This target is a DUF3368 domain-containing protein from Acidobacteriota, a member of a family named for a domain of unknown function; the sequence used may be only one domain of the full protein.

Target sequence: MKEAVVADSTCLIALERLGHLDILPALFEPIYAPREVAREFGLPLPWLHVVDLADPERVLFLSASVDAGEAEAIVLARELGLKIILDDLRARRLARRFELDVIGTLGILVRAKKQGILAHLGPLLAELEASGFHMTRELKEEALRQASE

The site lies mostly on helices, with residues E57, R58, L60, F61, S63, A64, S65, R78, R90, R93, L94, R97 and F98, plus D55 and V66 in loops. It is rich in arginine, so much of it is positively charged. Among the arginines sit greasy residues, notably L60, F61, A64, L94 and F98, and one edge carries the acidic pair D55 and E57.

The binder was a 93-residue minibinder made of three helices.

Starting design: DLERLERRLEDLEVFLEDFLENAEEYEELIRESRLDPEVTGARIRRKRRRFRKIAAAFRELEKSPEYRRYFRSNRRIYREVRRRARRLERRLR

Folding the sequences together gives this model.
């Protein structure tokens, strides 16, 4: 059984640009997003479950620290008790303080490579970096090492 | 209901701890800028902007009676956050 996850718009946008949105439903089920994440991404996805927050007032506390989509995603992940996809360092730090299980776009790509969904990680990292996705050299090298490349 | 209030208060505690860390990071950045102003100017402006947002959010939370009750139950954290918020507000003027 695939694990459930809450998605953030950064990962959706990055994978769409790579032409690899299909990685997400190959790894996760169901995939939830709050309305702000769906709005930021802007395209309908049949496998993306857009849900309302049960307690939207919880967003107020976080919105001063992180972007609106990130704040809603963190609250939703807390409400559902699920793993969250986040890439921004500030958002990841806050999510970890809430004791959420966090995975980023690079971790998703590594997992997809390990499961045989992707043949090669290296070219995708180069393409991702060229598109403006920020990654340090150390993070890129660690991702390639975990993927045995 | 009591369960909803408890969850909000847990979130508030995490937010207040994060706020304290940001305040400490800002104060450390100010000390660093005395040693190397070229490196830290843009970082100071970004942190100042973030702190103003956080301080404003904290002032809105202080207006809520339910969050004031939480503050009374957690007096050490509350006093430290208020002390740092006041200090930062003076520096941002």

Structures and the direction of every binding change were computed, and none was confirmed by measurement. Each design was built on the best one so far, called the baseline here, and replaced it only if it was superior by the score. The starting design had no predicted pose clear enough to trust, so its contacts could not be read.

The first design carried the mutation D11N, on helix 1 of the binder. It was inferior by the score, and the baseline stayed. Neither version had a reliable pose, so no contact explains the result. Asparagine is close to aspartate in size but has no charge, and losing a negative charge opposite an arginine-rich surface may have hurt.

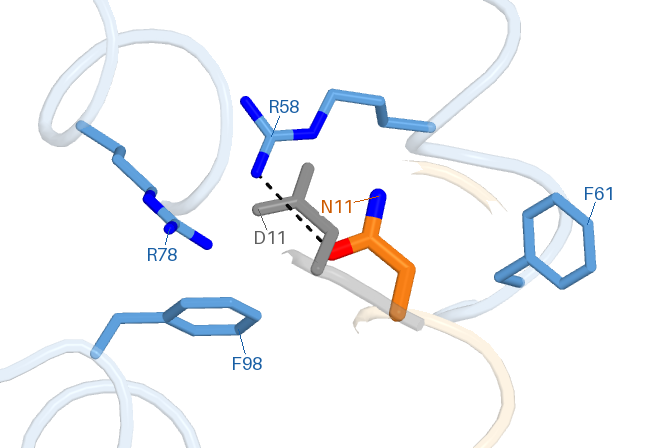
Close-up of D11N in the binder, with the old side chain in gray, the new one in orange and target residues R58, F61, R78 and F98 in blue. Only one of the repeated predictions is pictured each time, with dashes for its possible hydrogen bonds; a bond that most other predictions lack is treated as absent in the text.

The next design combined R8F + E25I + K53W, with the first two on helix 1 and the third on helix 2. Predicted affinity fell, and the baseline was kept. All three mutations swapped a charged side chain for a large hydrophobic one. With no dependable pose before or after, the loss could not be assigned to any one of them.

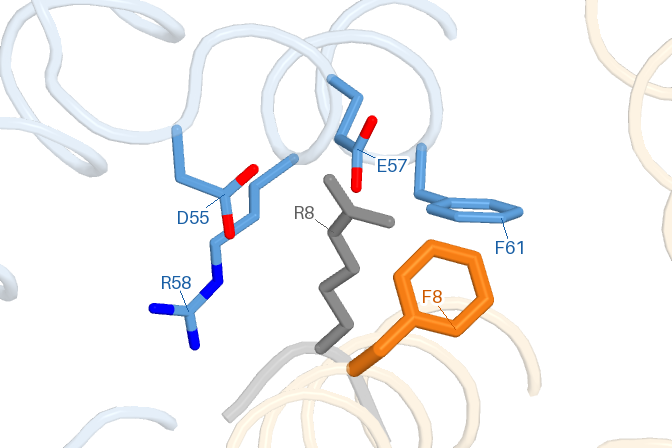
Close-up of R8F in the binder, with target residues D55, E57, R58 and F61.

R8K then changed the same helix 1 position alone. This mutation was predicted to be deleterious, so the baseline did not move. Lysine keeps arginine's positive charge, so loss of charge cannot be the reason here. The binding pose was still unresolved, and the contacts offered no explanation.

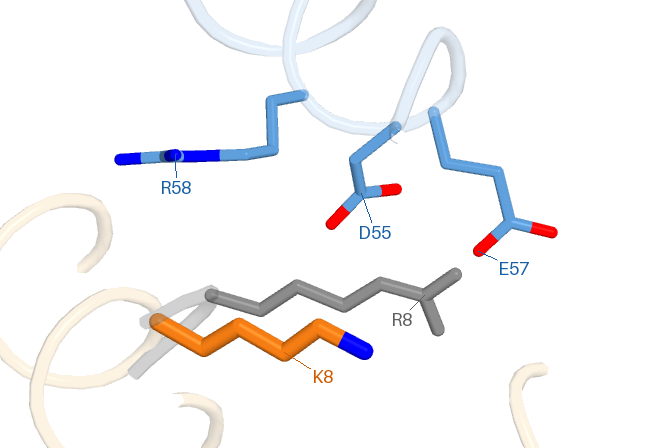
Close-up of R8K in the binder, with target residues D55, E57 and R58.

The following design carried L12Q, also on helix 1. It was predicted to diminish binding and was not carried forward. The mutation replaced a greasy side chain with a polar one of similar length. Lost hydrophobic character is a plausible reason, though without a trustworthy pose it could not be tied to a target residue.

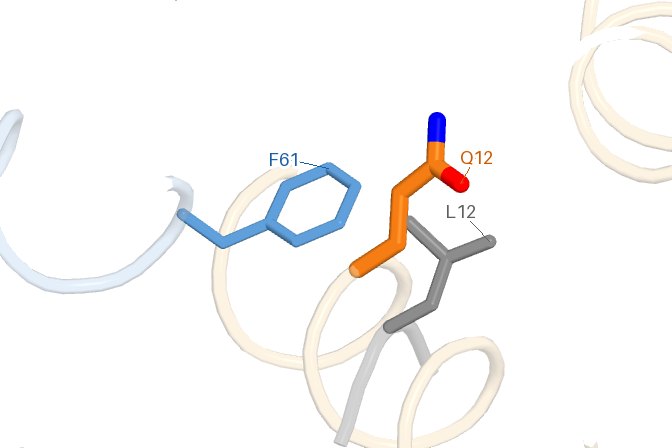
Close-up of L12Q in the binder, with target residue F61.

R8N was the next mutation, putting a short, neutral, polar side chain at position 8. It too was inferior by the score, leaving the baseline unchanged. Phenylalanine (in company), lysine and asparagine had now all failed to improve on arginine here. No pose was clear enough to say why.

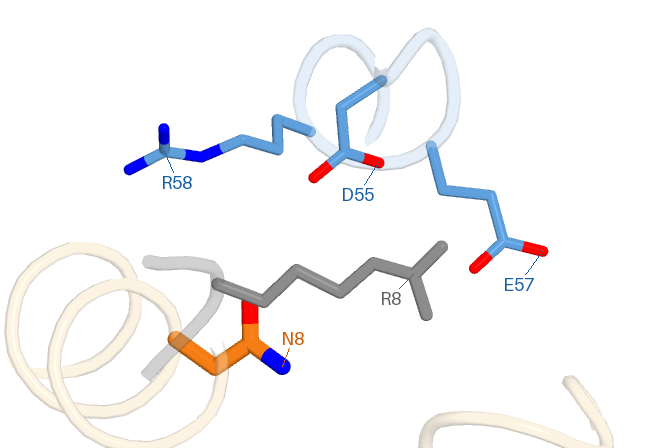
Close-up of R8N in the binder, with target residues D55, E57 and R58.

I54F was made on helix 2, exchanging a branched aliphatic side chain for an aromatic ring. It was predicted to boost binding by a large margin and became the new baseline. The complex now had a confident predicted pose, in which F54 lay against the target's A64. The small alanine probably leaves room for a broad, flat ring. Since I54 had no readable contacts, a direct before-and-after comparison was not possible.

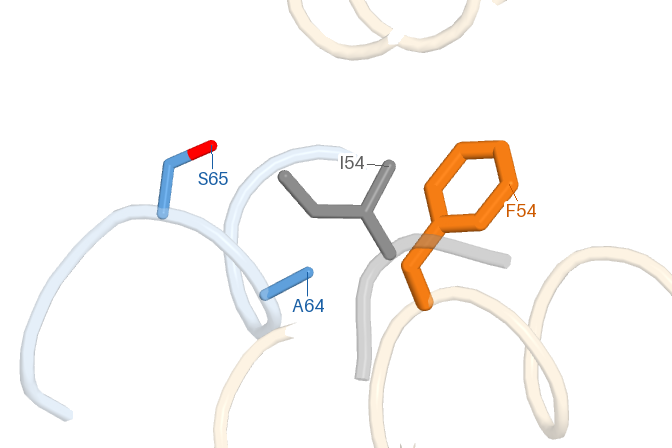
Close-up of I54F in the binder, with target residues A64 and S65.

On this baseline, D11S returned to helix 1. Predicted affinity fell sharply, and the baseline was retained. D11 had formed salt bridges with the target's R58 and R78 while touching F61. S11 kept only a hydrogen bond to R58, along with contacts to F61 and F98. The binder's E10 picked up a salt bridge with R58, but that did not rescue the design. The likely reason is the lost negative charge between two arginines.

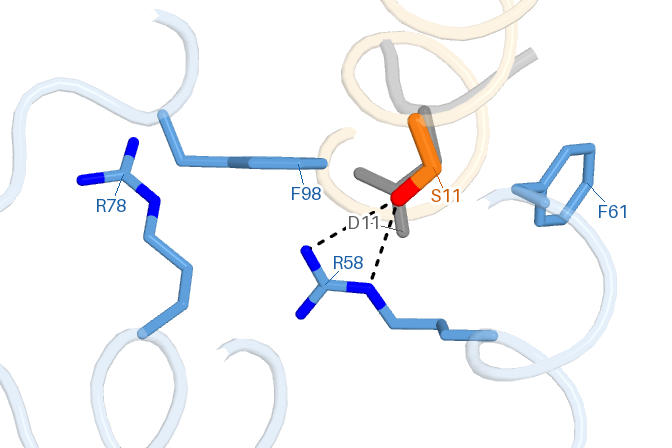
Close-up of D11S in the binder, with target residues R58, F61, R78 and F98.

The next design joined R8H + E17L on helix 1 with E60M on helix 2. It was superior by the score and became the baseline. R8 had paired with the target's D55 and E57 and touched F61; H8 made a hydrogen bond to D55 and rested on R58 and F61. Binder residue R4 took up salt bridges with both D55 and E57, so that acidic edge was still served. E17 gave up a salt bridge with R97, and L17 hardly reached that residue. M60 had no lasting contact with the target. One possible reason for the gain is that the smaller histidine left the acidic pair to R4, but the three mutations were not separated, so none can be credited alone.

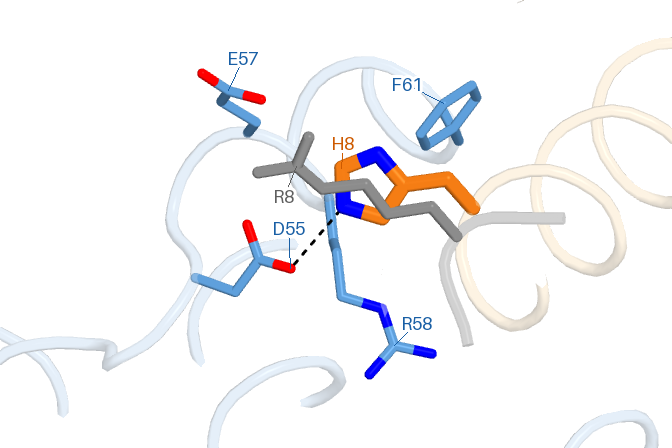
Close-up of R8H in the binder, with target residues D55, E57, R58 and F61.

D11Q was then tried on the new baseline. It was predicted to be strongly deleterious, and the baseline stood. D11 had still been bridging R58 and R78 and touching F61; with Q11 the confident pose was gone altogether. Glutamine is polar but uncharged, so it cannot replace those salt bridges, which probably accounts for much of the loss.

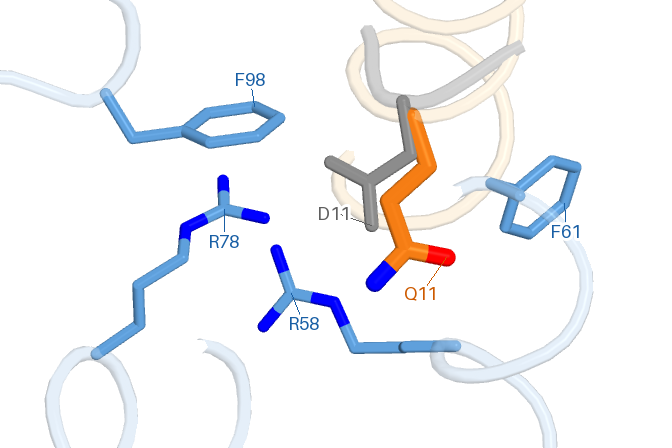
Close-up of D11Q in the binder, laid onto the earlier design's pose, with target residues R58, F61, R78 and F98.

Another combined design carried L35F on helix 1, E38D in a loop and A57L on helix 2. It was predicted to be neutral, and the baseline was not replaced. Positions 35 and 38 had no steady contact with the target before or after. A57 had touched the target's L60, and L57 did the same. With so little changed at the interface, a flat result is unsurprising.

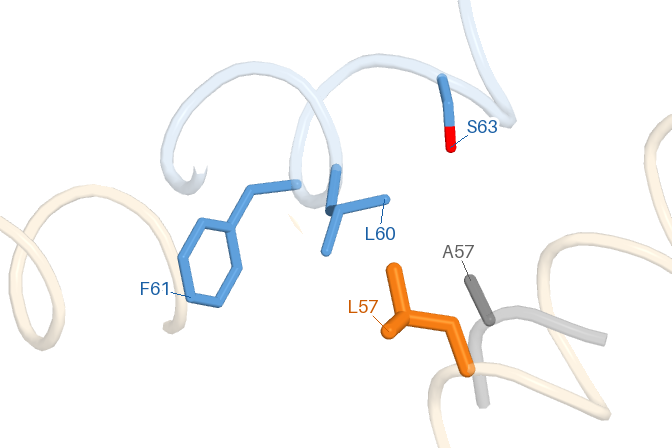
Close-up of A57L in the binder, with target residues L60, F61 and S63.

Y67L moved attention to helix 3. Predicted affinity dropped by a wide margin, so the baseline remained. Y67 had lain against the target's F61, whereas L67 made no steady contact. Leucine is smaller and has no ring, which may be why it could not hold that aromatic partner.

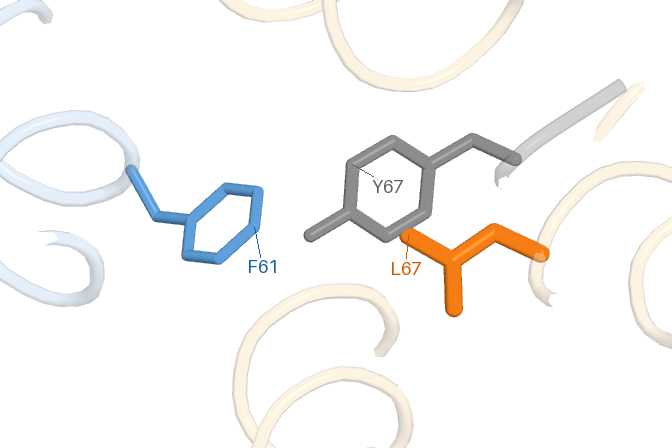
Close-up of Y67L in the binder, with target residue F61.

F54Y tested position 54 on helix 2 again, adding a single hydroxyl to the ring. The design was far inferior by the score and was dropped. Y54 still touched A64, and it even gained contact and a hydrogen bond with S65. The extra bond evidently did not pay for itself in the prediction, perhaps because a polar hydroxyl is costly to bury at a snug, greasy contact.

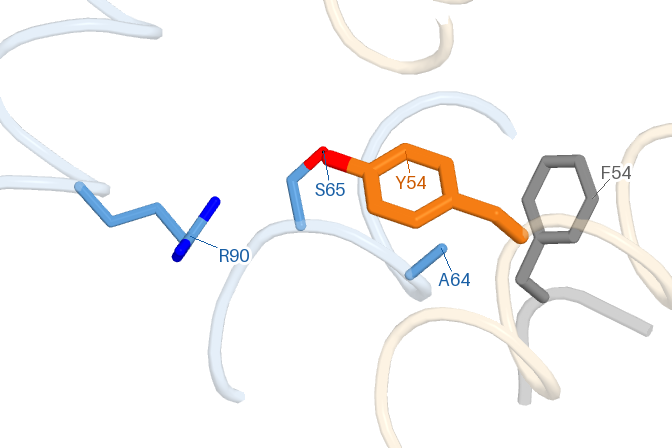
Close-up of F54Y in the binder, with target residues A64, S65 and R90.

D11S came round once more, now with H8, L17 and M60 in place. It was again predicted to diminish binding greatly, and the baseline held. S11 replaced the salt bridges to R58 and R78 with a hydrogen bond to R58, while keeping contact with F61. E10 again bridged to R58 without making up the difference. The result matched the earlier D11S design, which supports the same inference about charge.

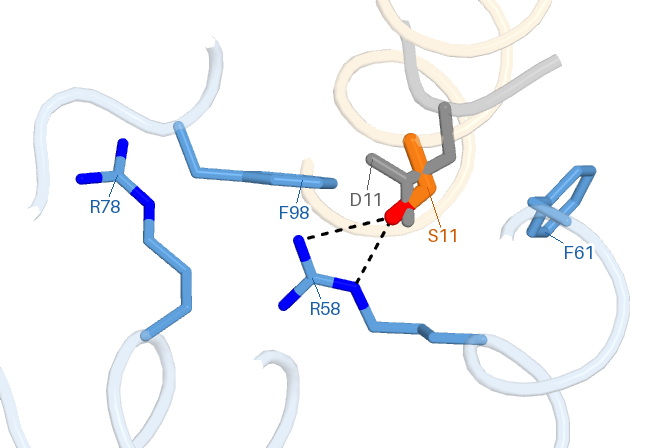
Close-up of D11S in the later baseline, with target residues R58, F61, R78 and F98.

L61F followed on helix 2. It was predicted to be beneficial and became the baseline. L61 had touched the target's L60 and F61, and F61 of the binder touched the same two residues. A larger aromatic surface against these greasy neighbors is a reasonable explanation. Elsewhere, D18 gained a salt bridge with R97, and R50 exchanged its salt bridge with the target's D67 for a hydrogen bond to the backbone of A64.

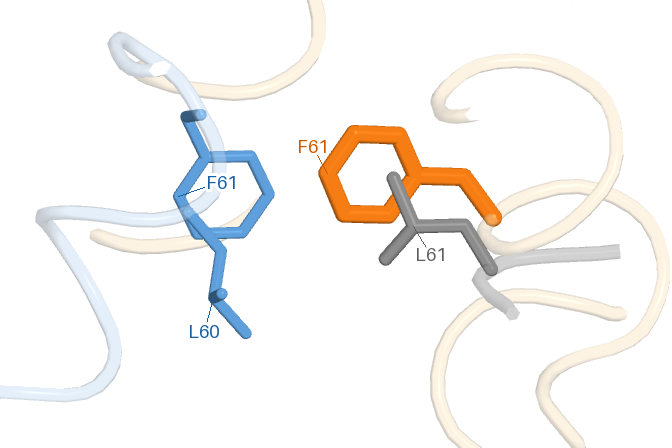
Close-up of L61F in the binder, with target residues L60 and F61.

K53N changed a neighboring stretch of helix 2. It was inferior by the score, and the baseline was kept. K53 had rested on A64; the shorter N53 shifted to S63, touching it and hydrogen-bonding to its backbone. R50 also lost its hydrogen bond to the A64 backbone and its contact with R90. The new polar bond may not have offset the lost coverage of A64.

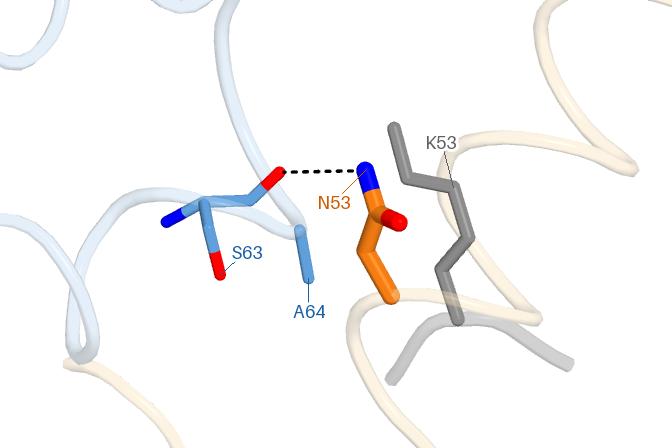
Close-up of K53N in the binder, with target residues S63 and A64.

The next design combined R7Q + D18S on helix 1 with Y67W on helix 3. Predicted affinity fell heavily, and the baseline was not replaced. R7 had sat against R58 despite the like charges, and Q7 kept that contact without the repulsion. D18 had a salt bridge with R97 and a hydrogen bond to S65, but S18 only grazed them. W67 lost the contact that Y67 made with F61. Losing the D18 charge and the Y67 contact may both have contributed, but the design cannot divide the blame.

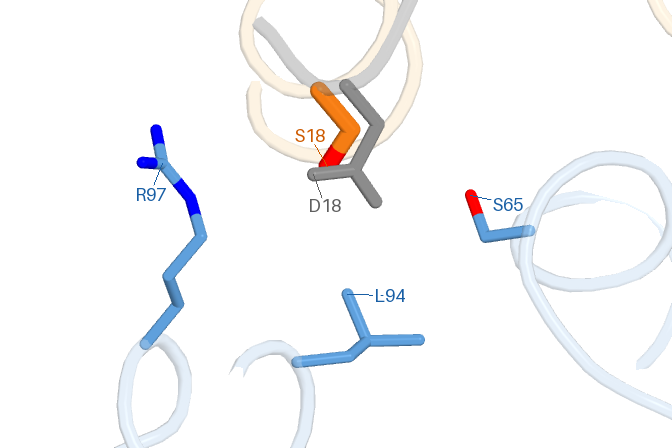
Close-up of D18S in the binder, with target residues S65, L94 and R97.

The overall best was therefore the L61F design, which carried R8H, E17L, I54F, E60M and L61F relative to the start and was far superior to it by the score.

Final design: DLERLERHLEDLEVFLLDFLENAEEYEELIRESRLDPEVTGARIRRKRRRFRKFAAAFRMFEKSPEYRRYFRSNRRIYREVRRRARRLERRLR

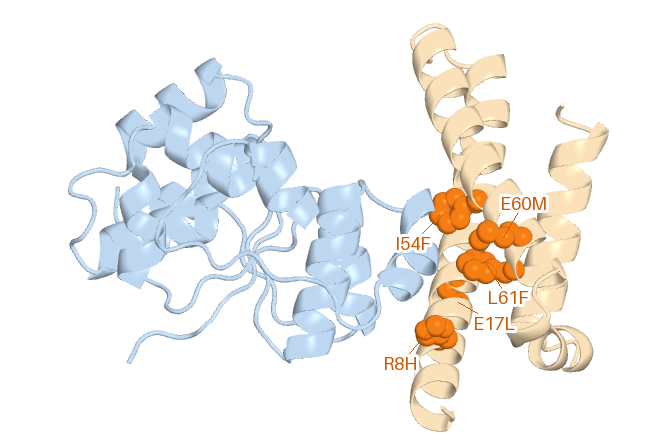
The whole final complex, with the target in pale blue, the binder in pale orange and the side chains that differ from the start as orange spheres.

Taken together, the predictions favor a binder that sets acidic side chains against the target's arginines. Position 11 is the clearest case: it wants aspartate, which bridges R58 and R78, and asparagine, serine and glutamine all fell short. D18 and E21 play a similar part at R93 and R97, though D18 was tested only in company and E21 not at all. The charge at 17 proved dispensable in a combined design.

The greasy patch favors aromatic side chains on helices 2 and 3. Position 54 wants phenylalanine against A64 and S65, not isoleucine or tyrosine. Position 61 did better with phenylalanine than leucine against L60 and F61. Position 67 favors tyrosine on F61; leucine lost that contact, as did tryptophan within a combination. Leucine suits position 12, beside F61, better than glutamine, and lysine suits position 53, over A64, better than asparagine.

At the acidic edge, R4 pairs with D55 and E57 while H8 bonds to D55, but the benefit of histidine is unproven because it arrived with two other mutations. The main things to avoid are neutral replacements for D11 and a polar group on the ring at 54. A new hydrogen bond is not enough by itself: several designs gained one and were still predicted to bind less well.